The target is the Amphi-Trp domain-containing protein.

Target sequence: MNRPTLPEEIPQYIADGLNRQDSDALHAIAAYAEELAEYQEAKVKAELEEDEEIVREESYEDPDRPDDVPGKACVTIKEINDNKYYYYQWRDGSRIKSKYKAPVSPSE

Starting binder sequence: SNLDKLSAKEMAELGHLSRLAIMAMRMAKRDGDSRLVDRALRYFFNLTQSYVDQGIMSERAMSDLQRRLLDILRAIEAAQ

A model of the two together, with the target as the first chain:
Amino acid sequence: MNRPTLPEEIPQYIADGLNRQDSDALHAIAAYAEELAEYQEAKVKAELEEDEEIVREESYEDPDRPDDVPGKACVTIKEINDNKYYYYQWRDGSRIKSKYKAPVSPSE
Amino acid sequence: SNLDKLSAKEMAELGHLSRLAIMAMRMAKRDGDSRLVDRALRYFFNLTQSYVDQGIMSERAMSDLQRRLLDILRAIEAAQ
């Protein structure tokens, strides 16, 4: 029986660490690696997946813009429990920030 | 390029968005849906443009970084 071939995606230092483990630890590592991959993908989706409609690309000319909302903030529509609301939304470094602006057609 | 004006935090933000785009491309290749890649690229491009607007990155450096990321994504898309 031959030793498994190292996939090219795996760096040698990781392979060296795996080669020092017994079979019980390797089974635990495999289960953890699967969970970690699913977690990482879920984070990517959470960070990138937006169902919000952008109605304005920036807010520099918005006279109602609060002082803590940058002019680069876009205006989006967010639906909460069948009601629609305008939100300012902007990226602050690697995070997305938002702040409530106004309801969409509140009398309708 | 004018990357010496970027702080460690700003460099880390670029790295984060680059890794996000790379992960999105690998998922898109598997799933056949490029929507997440398009959003990740928009975030990266917007971040580099904001650094140019702030005067801490040159337009040439921005163009080079954007091209390098696109080349990486195309290579991932083409791989088996």

All structures here are computer models, and the effects on binding are predictions that no experiment has checked.

The first mutant is R35Y+Y43K+Q49R. On the binder's second helix, R35 grazes target E49, Y43 rests on target L48, and Q49 has no lasting contact. Predicted affinity is about the same, so the starting design remains the parent. The binder adopts a different pose, with Y35 against target R56 and K43 keeping target L48 while forming a salt bridge to D51. R49 finds no partner. The new contacts may simply offset what the rearrangement costs.

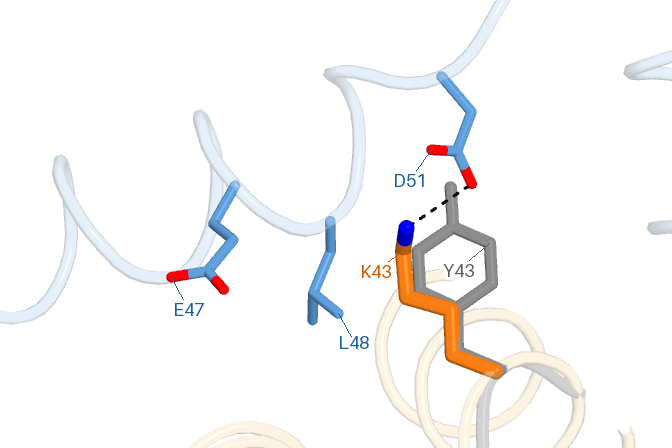
Y43K near target E47, L48 and D51, with the old side chain overlaid in gray, the new one in orange and target residues in blue. Only one of the repeated predictions is pictured each time, with dashes for its possible hydrogen bonds; the text goes by what most predictions agree on, which may be fewer bonds.

L20I+R30M+L36N changes three residues facing the target's helix. Binder L20 lies against target V44 and E47, R30 forms a salt bridge with E41, and L36 covers K45 and L48. The mutant is inferior by the score and is dropped. It has no reliable pose, so its contacts cannot be read. Losing a charge pair and putting a polar amide on a hydrophobic patch are both plausible costs.

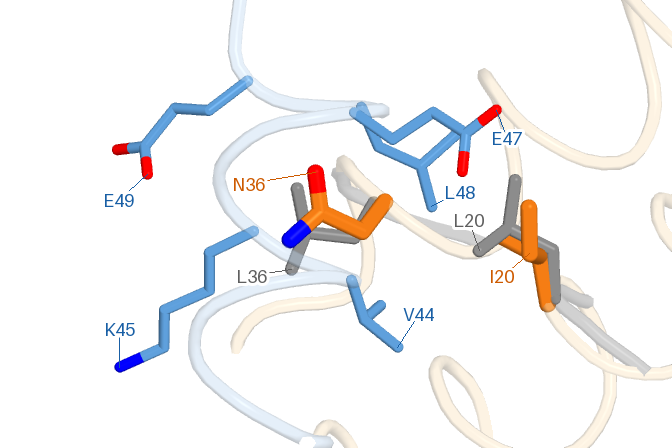
L36N and L20I overlaid on the parent's pose, near target V44, K45, E47 and L48.

In H16T+M27R+T48A, binder H16 starts out hydrogen-bonded to target E47, M27 lies across target E41, V44 and K45, and T48 has no regular partner. Predicted affinity is lower, and the parent stays. The model cannot place this binder with confidence. Arginine may be a poor fit beside target V44 and K45, though its effect cannot be separated from the other changes.

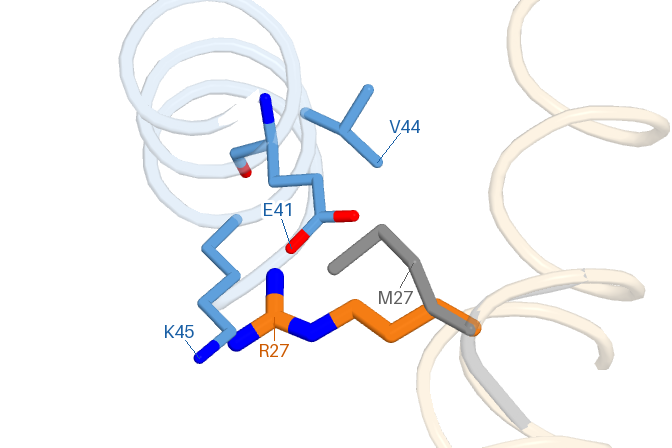
M27R overlaid on the parent's pose, near target E41, V44 and K45.

R35Y+Y43K+Q54L again replaces the arginine grazing target E49 and the tyrosine on target L48, this time along with binder Q54, which has no stable contact. Predicted affinity is higher, and this mutant becomes the parent. In a shifted pose, Y35 lies on target E49, while K43 touches target L48 and E53 and hydrogen-bonds to the E50 backbone. L54 brushes target V55, R56 and K101. Binder R39 gains a bond to the target's E49 backbone and a salt bridge to D51, and M27 leaves target K45. The contrast with the first mutant suggests that Q54L helps the second helix settle along this acidic loop, although that mutant also carried Q49R.

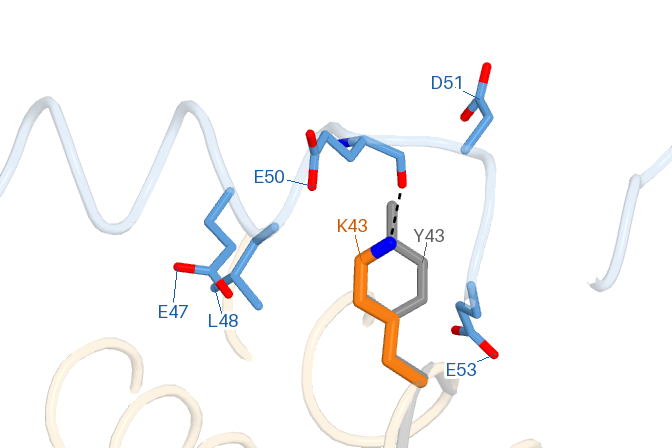
Y43K near target L48, E50, D51 and E53, with the old binder overlaid on the new pose.

R30Y+R39H+D53F replaces three charged binder residues. R30 pairs with target E41, R39 bonds to the target backbone from L48 to E50 and pairs with D51, and D53 hydrogen-bonds to target Y86 and S105. The mutant is far inferior by the score and is discarded. No dependable pose emerges, probably because polar anchors disappear at both ends and the middle of the interface at once.

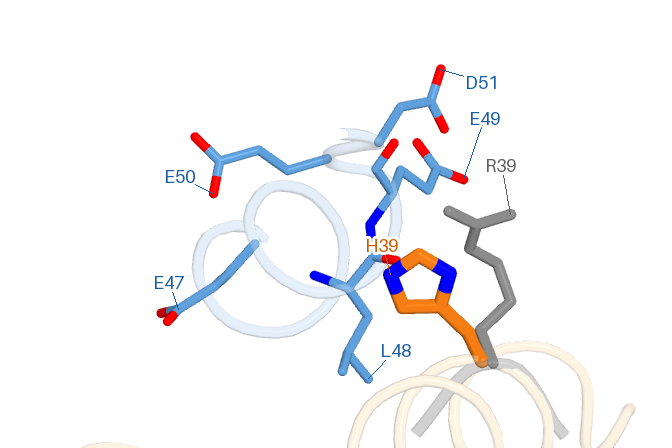
R39H overlaid on the parent's pose, near target L48, E49, E50 and D51.

L36F enlarges the binder leucine that covers target K45 and L48. Predicted affinity is essentially unchanged, and the parent keeps its leucine. The phenylalanine holds both contacts and adds target E49. As the pose shifts, binder E10 reaches target N81 and M27 regains K45. The site appears to have room for a ring without rewarding it.

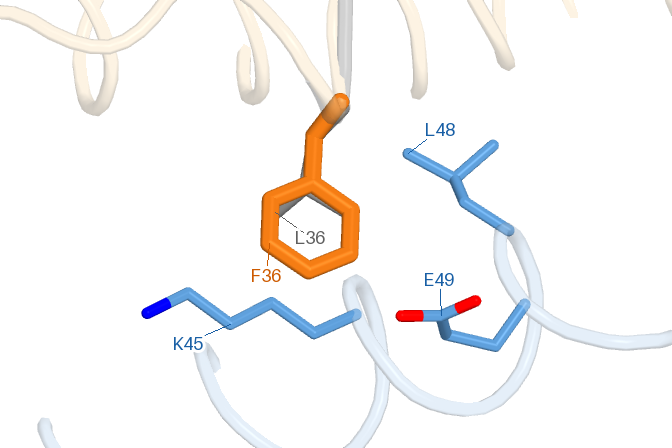
L36F near target K45, L48 and E49, with the old binder overlaid on the new pose.

L36I puts an isomer in place of the same leucine on target K45 and L48. Here predicted affinity is lower, so leucine stays. I36 only skims target L48, and binder R39 loses its links to the target's E49 backbone and D51, although M27 regains K45. Isoleucine branches close to the backbone and probably lacks the reach that leucine and phenylalanine share.

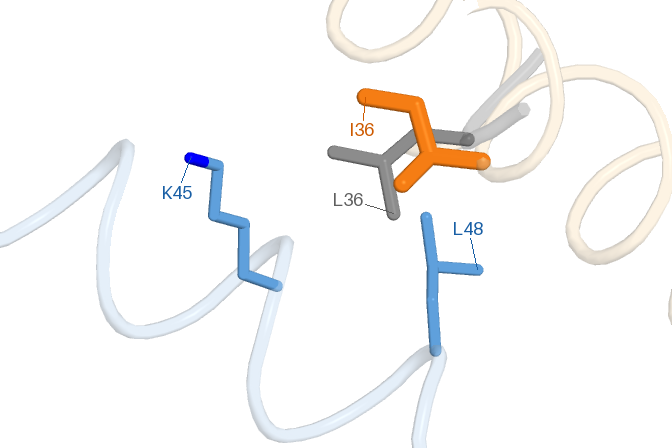
L36I near target K45 and L48.

K9Q+L20Y+R30Y falls on the binder's first helix. K9 and R30 form salt bridges with target E57 and E41, and L20 sits against target V44, E47 and L48. Predicted affinity is much lower, and the changes are not kept. The pose is too uncertain to interpret. Two charge pairs are removed, and tyrosine may also be too bulky for the leucine's place.

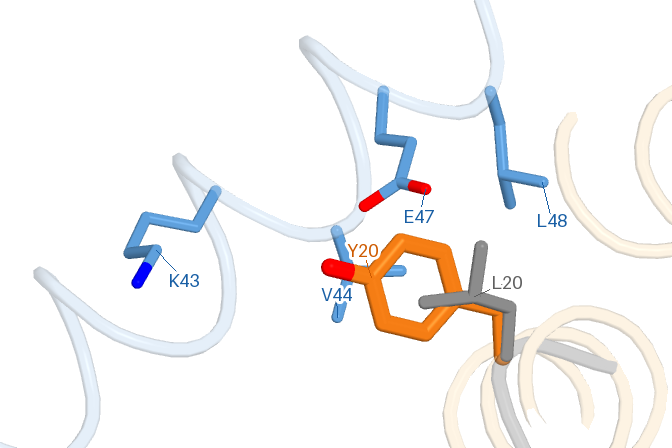
L20Y overlaid on the parent's pose, near target K43, V44, E47 and L48.

R42W replaces a binder arginine that sits close to the like charge of target K84. By the score it is about level with the parent, which is retained. The pose shifts and W42 rests on target Q89 and I96, while binder N46 bonds to target S98 and D53 meets Y100. Removing a repulsion and adding packing might be expected to help, and the contacts do not explain why there is no gain.

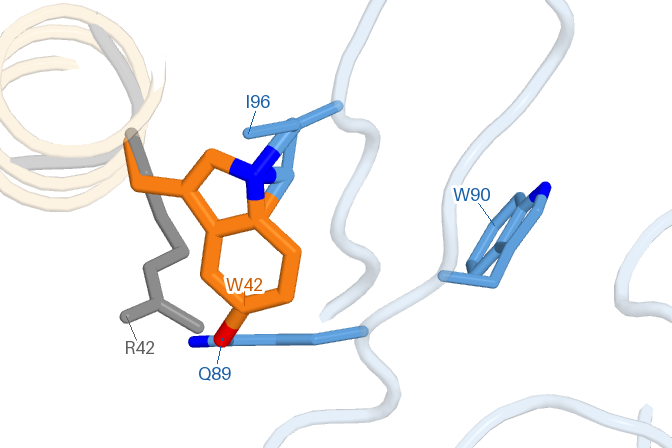
R42W near target Q89, W90 and I96, with the old binder overlaid on the new pose.

Q49R is next tested alone, at a binder glutamine that now lightly touches target Y86 and S105. The mutant is superior by the score and takes over as parent. R49 lies against target S105 and hydrogen-bonds to the backbone of S105 and P106. Binder N46 also gains packing on target I77 and a hydrogen bond to K84. The long arginine can probably reach carbonyls in the target's tail that glutamine cannot. It had no partner in the first mutant, so its value seems to depend on the pose.

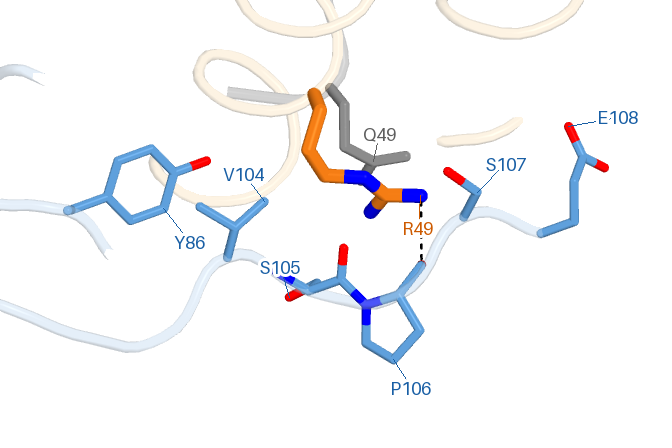
Q49R near target Y86, V104, S105 and P106.

R39Q+S50A shortens two binder side chains. R39 bonds to the target's L48 and E50 backbone and pairs with D51, while S50 lies against target V55 and Y86, with a backbone hydrogen bond to Y86. Predicted affinity is higher, and both changes carry forward. Q39 keeps only packing on target L48, and A50 still touches V55 and Y86. The lost polar contacts do not explain a gain. Alanine may suit the helix and this nonpolar spot better than serine, but neither change is tested alone.

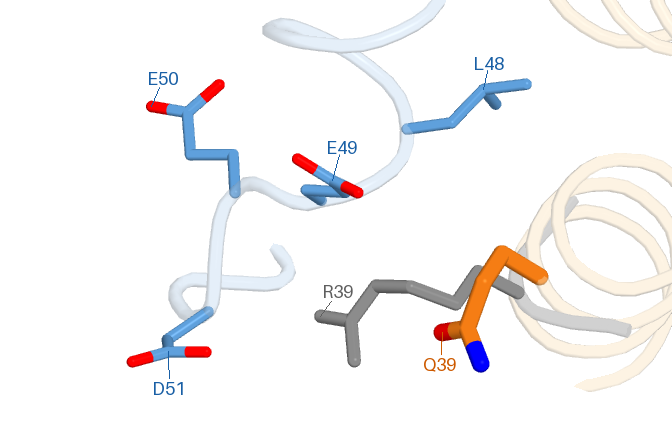
R39Q near target L48, E49, E50 and D51.

E10D+R30K+L47A preserves every charge. Binder E10 pairs with target R56, R30 pairs with E41, and L47 rests on V55. Predicted affinity is much lower, and the parent stands. K30 keeps its salt bridge, but D10 and A47 lose their partners. The pose shifts, bringing binder M27 onto target V44 and breaking the links from binder K9 to E57, K43 to the E50 backbone and N46 to K84. The shorter side chains at 10 and 47 probably cannot reach the target's V55 and R56.

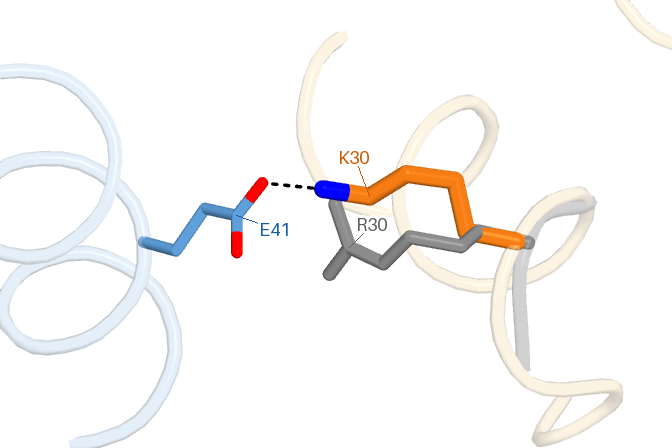
R30K near target E41, with the old binder overlaid on the new pose.

E10K+K43A+L54Y involves two binder residues that contact target R56, E10 by a salt bridge and L54 by packing. The third, K43, touches target L48 and bonds to the E50 backbone. The mutant is far inferior by the score and is set aside. With no trustworthy pose, the likely reasons are that K10 would repel target R56 and that alanine cannot reach the acidic loop.

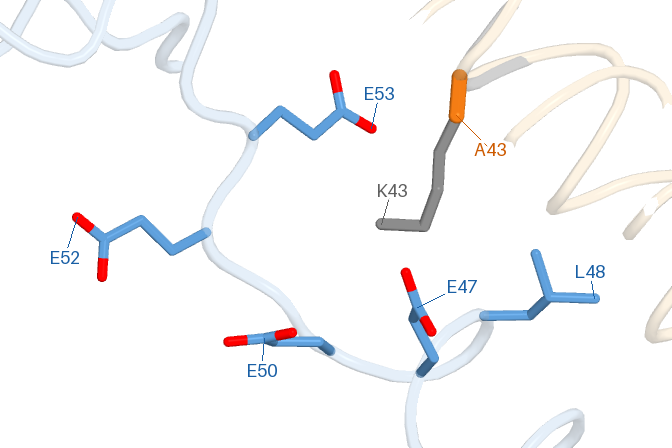
K43A overlaid on the parent's pose, near target L48, E50, E52 and E53.

E10Y+A40F+K43E alters the binder's partner for target R56 and two residues on target L48, the small A40 and K43, which also bonds to the E50 backbone. Predicted affinity is much lower, leaving the parent in place. The binder is not docked with confidence. Phenylalanine may crowd target L48, glutamate would face an already acidic loop, and tyrosine cannot form the salt bridge.

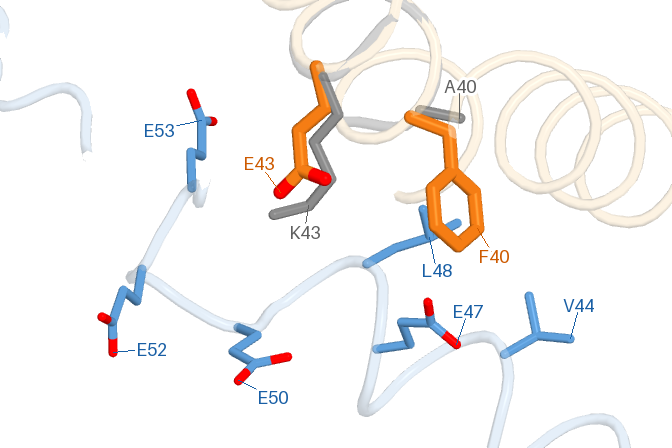
K43E and A40F overlaid on the parent's pose, near target L48, E50, E52 and E53.

R42E+R49Q exchanges two binder arginines. In the current parent, R42 pairs with target E53, and R49 touches target V104 and S105 and bonds to the P106 backbone. By the score the mutant is far inferior, and both arginines stay. Its pose is unresolved. Undoing Q49R presumably gives up that gain, but earlier parents docked with glutamine there, so repulsion between binder E42 and target E53 may add to the loss.

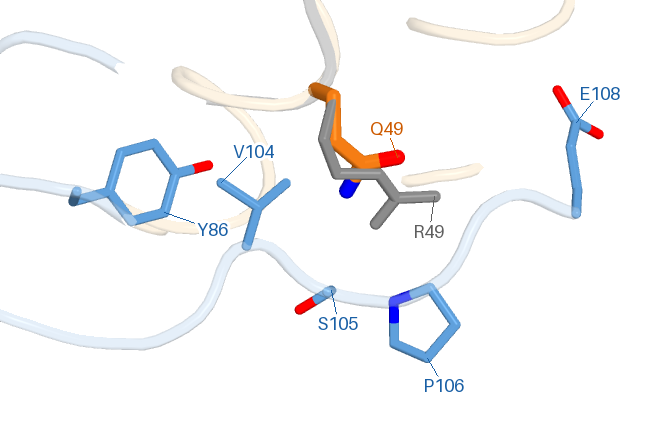
R49Q overlaid on the parent's pose, near target Y86, V104, S105 and P106.

In E10D+R42A+L47Y, the original binder residues form salt bridges with target R56 and E53 and pack against target V55, respectively. Predicted affinity is much lower, and the mutant is dropped. The binder takes a different pose, in which D10 bonds to the backbone of target N81 and neither A42 nor Y47 holds a contact. Losing all three original interactions probably frees the binder from this stretch of the target's loop.

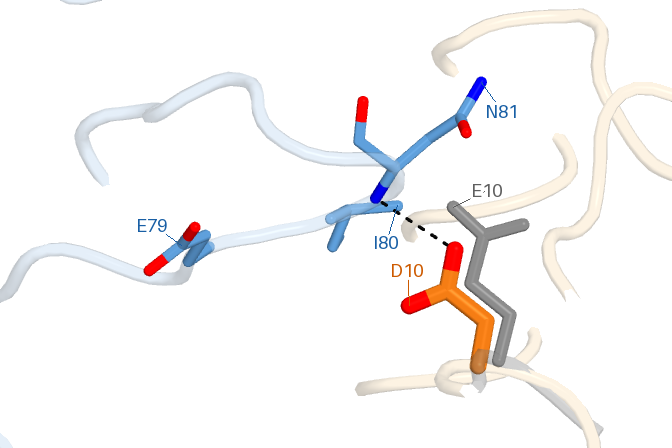
E10D near target E79, I80 and N81, with the old binder overlaid on the new pose.

K9D+R42I+I56S changes binder K9, paired with target E57, and R42, paired with target E53, along with I56, a loop residue at the edge of target R56. This mutant is far inferior by the score and is not carried forward. In a different pose, D9 grazes target N81, I42 rests on target I96 and S98, and S56 has no partner. Since R42W was tolerated in an earlier parent, the charge reversal opposite target E57 is a plausible culprit, though it is not isolated.

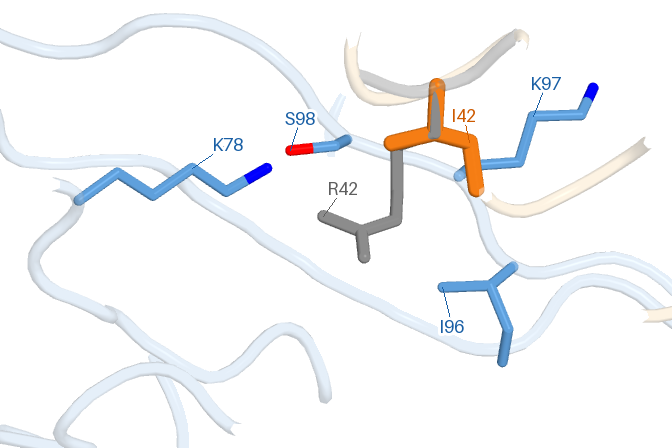
R42I near target I96, K97 and S98, with the old binder overlaid on the new pose.

R30L+D53N neutralizes the binder arginine paired with target E41 and the aspartate hydrogen-bonded to target Y86 and S105. Predicted affinity is much lower, so the parent is kept. No convincing pose is found. Leucine cannot make the salt bridge, and asparagine, though similar in shape to aspartate, is a weaker hydrogen-bond acceptor. Either change could account for the drop.

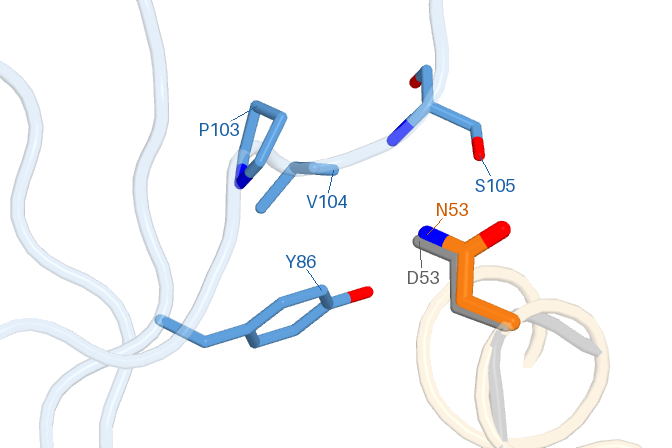
D53N overlaid on the parent's pose, near target Y86, V104 and S105.

L3E+H16N+Q39R combines changes at binder L3, which has no lasting target contact, H16, which hydrogen-bonds to target E47, and Q39, which rests on target L48. Predicted affinity is higher, and the mutant becomes the parent. E3 makes no contact and N16 only brushes target E47. R39 again bonds to the target backbone from L48 to E50 and pairs with D51. Binder R42 gains a salt bridge to target E79, though it also nears K84. The restored arginine is a plausible source of the gain, but it is not isolated, and predicted affinity also rose in the mutant that removed it.

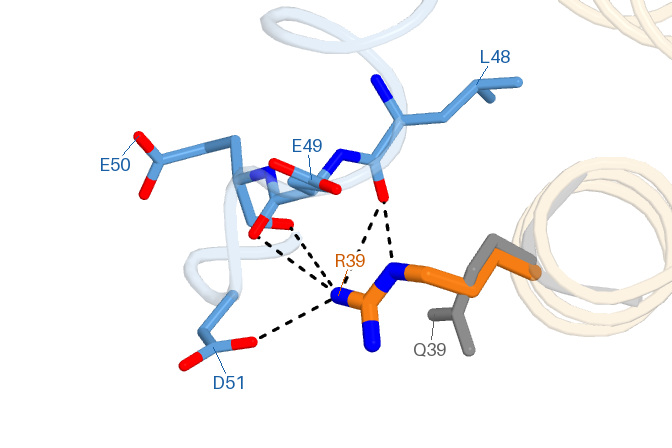
Q39R near target L48, E49, E50 and D51.

This last mutant is the best design overall, with a confidently modeled interface and a predicted affinity far higher than the starting design's. It carries L3E+H16N+R35Y+Y43K+Q49R+S50A+Q54L.

Final binder sequence: SNEDKLSAKEMAELGNLSRLAIMAMRMAKRDGDSYLVDRALRKFFNLTRAYVDLGIMSERAMSDLQRRLLDILRAIEAAQ

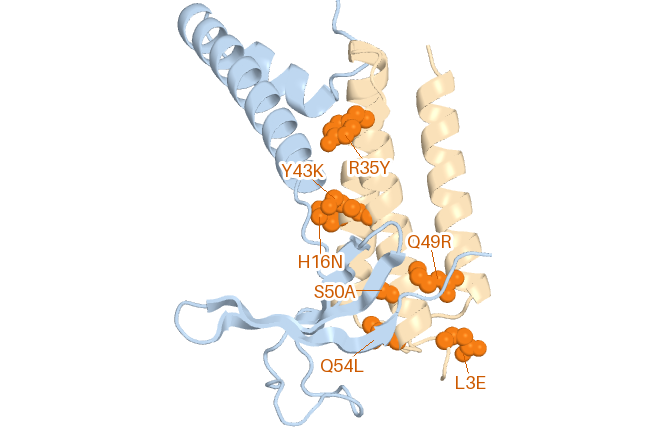
The final complex, with the target in pale blue, the binder in pale orange and side chains that differ from the start as orange spheres.

The predictions favor a binder that covers the target's helix around V44 and L48 with nonpolar side chains, here L20, M23, M27, L36 and A40. Position 36 accepts leucine or phenylalanine but fares worse with isoleucine. A second nonpolar patch, target V55 and Y86, is met by binder L47 and A50.

Around these patches, the models favor long, complementary charged side chains. Binder R30 meets target E41, K9 meets E57 and E10 meets R56. Binder R39, R42 and K43 line the acidic loop from target E49 to E53, although positions 39 and 42 each tolerate a neutral residue in some backgrounds. At the target's tail, binder D53 accepts hydrogen bonds from Y86 and S105, and arginine at 49 gives the only gain traced to a single change.

The predictions argue against acids facing the target's acidic loop or E57, against shortening or reversing E10, against removing the charges of R30 and D53, and against bulky rings at binder positions 20, 40 and 47. These warnings come from combined changes, so they are less certain for any one position than the results at 36 and 49.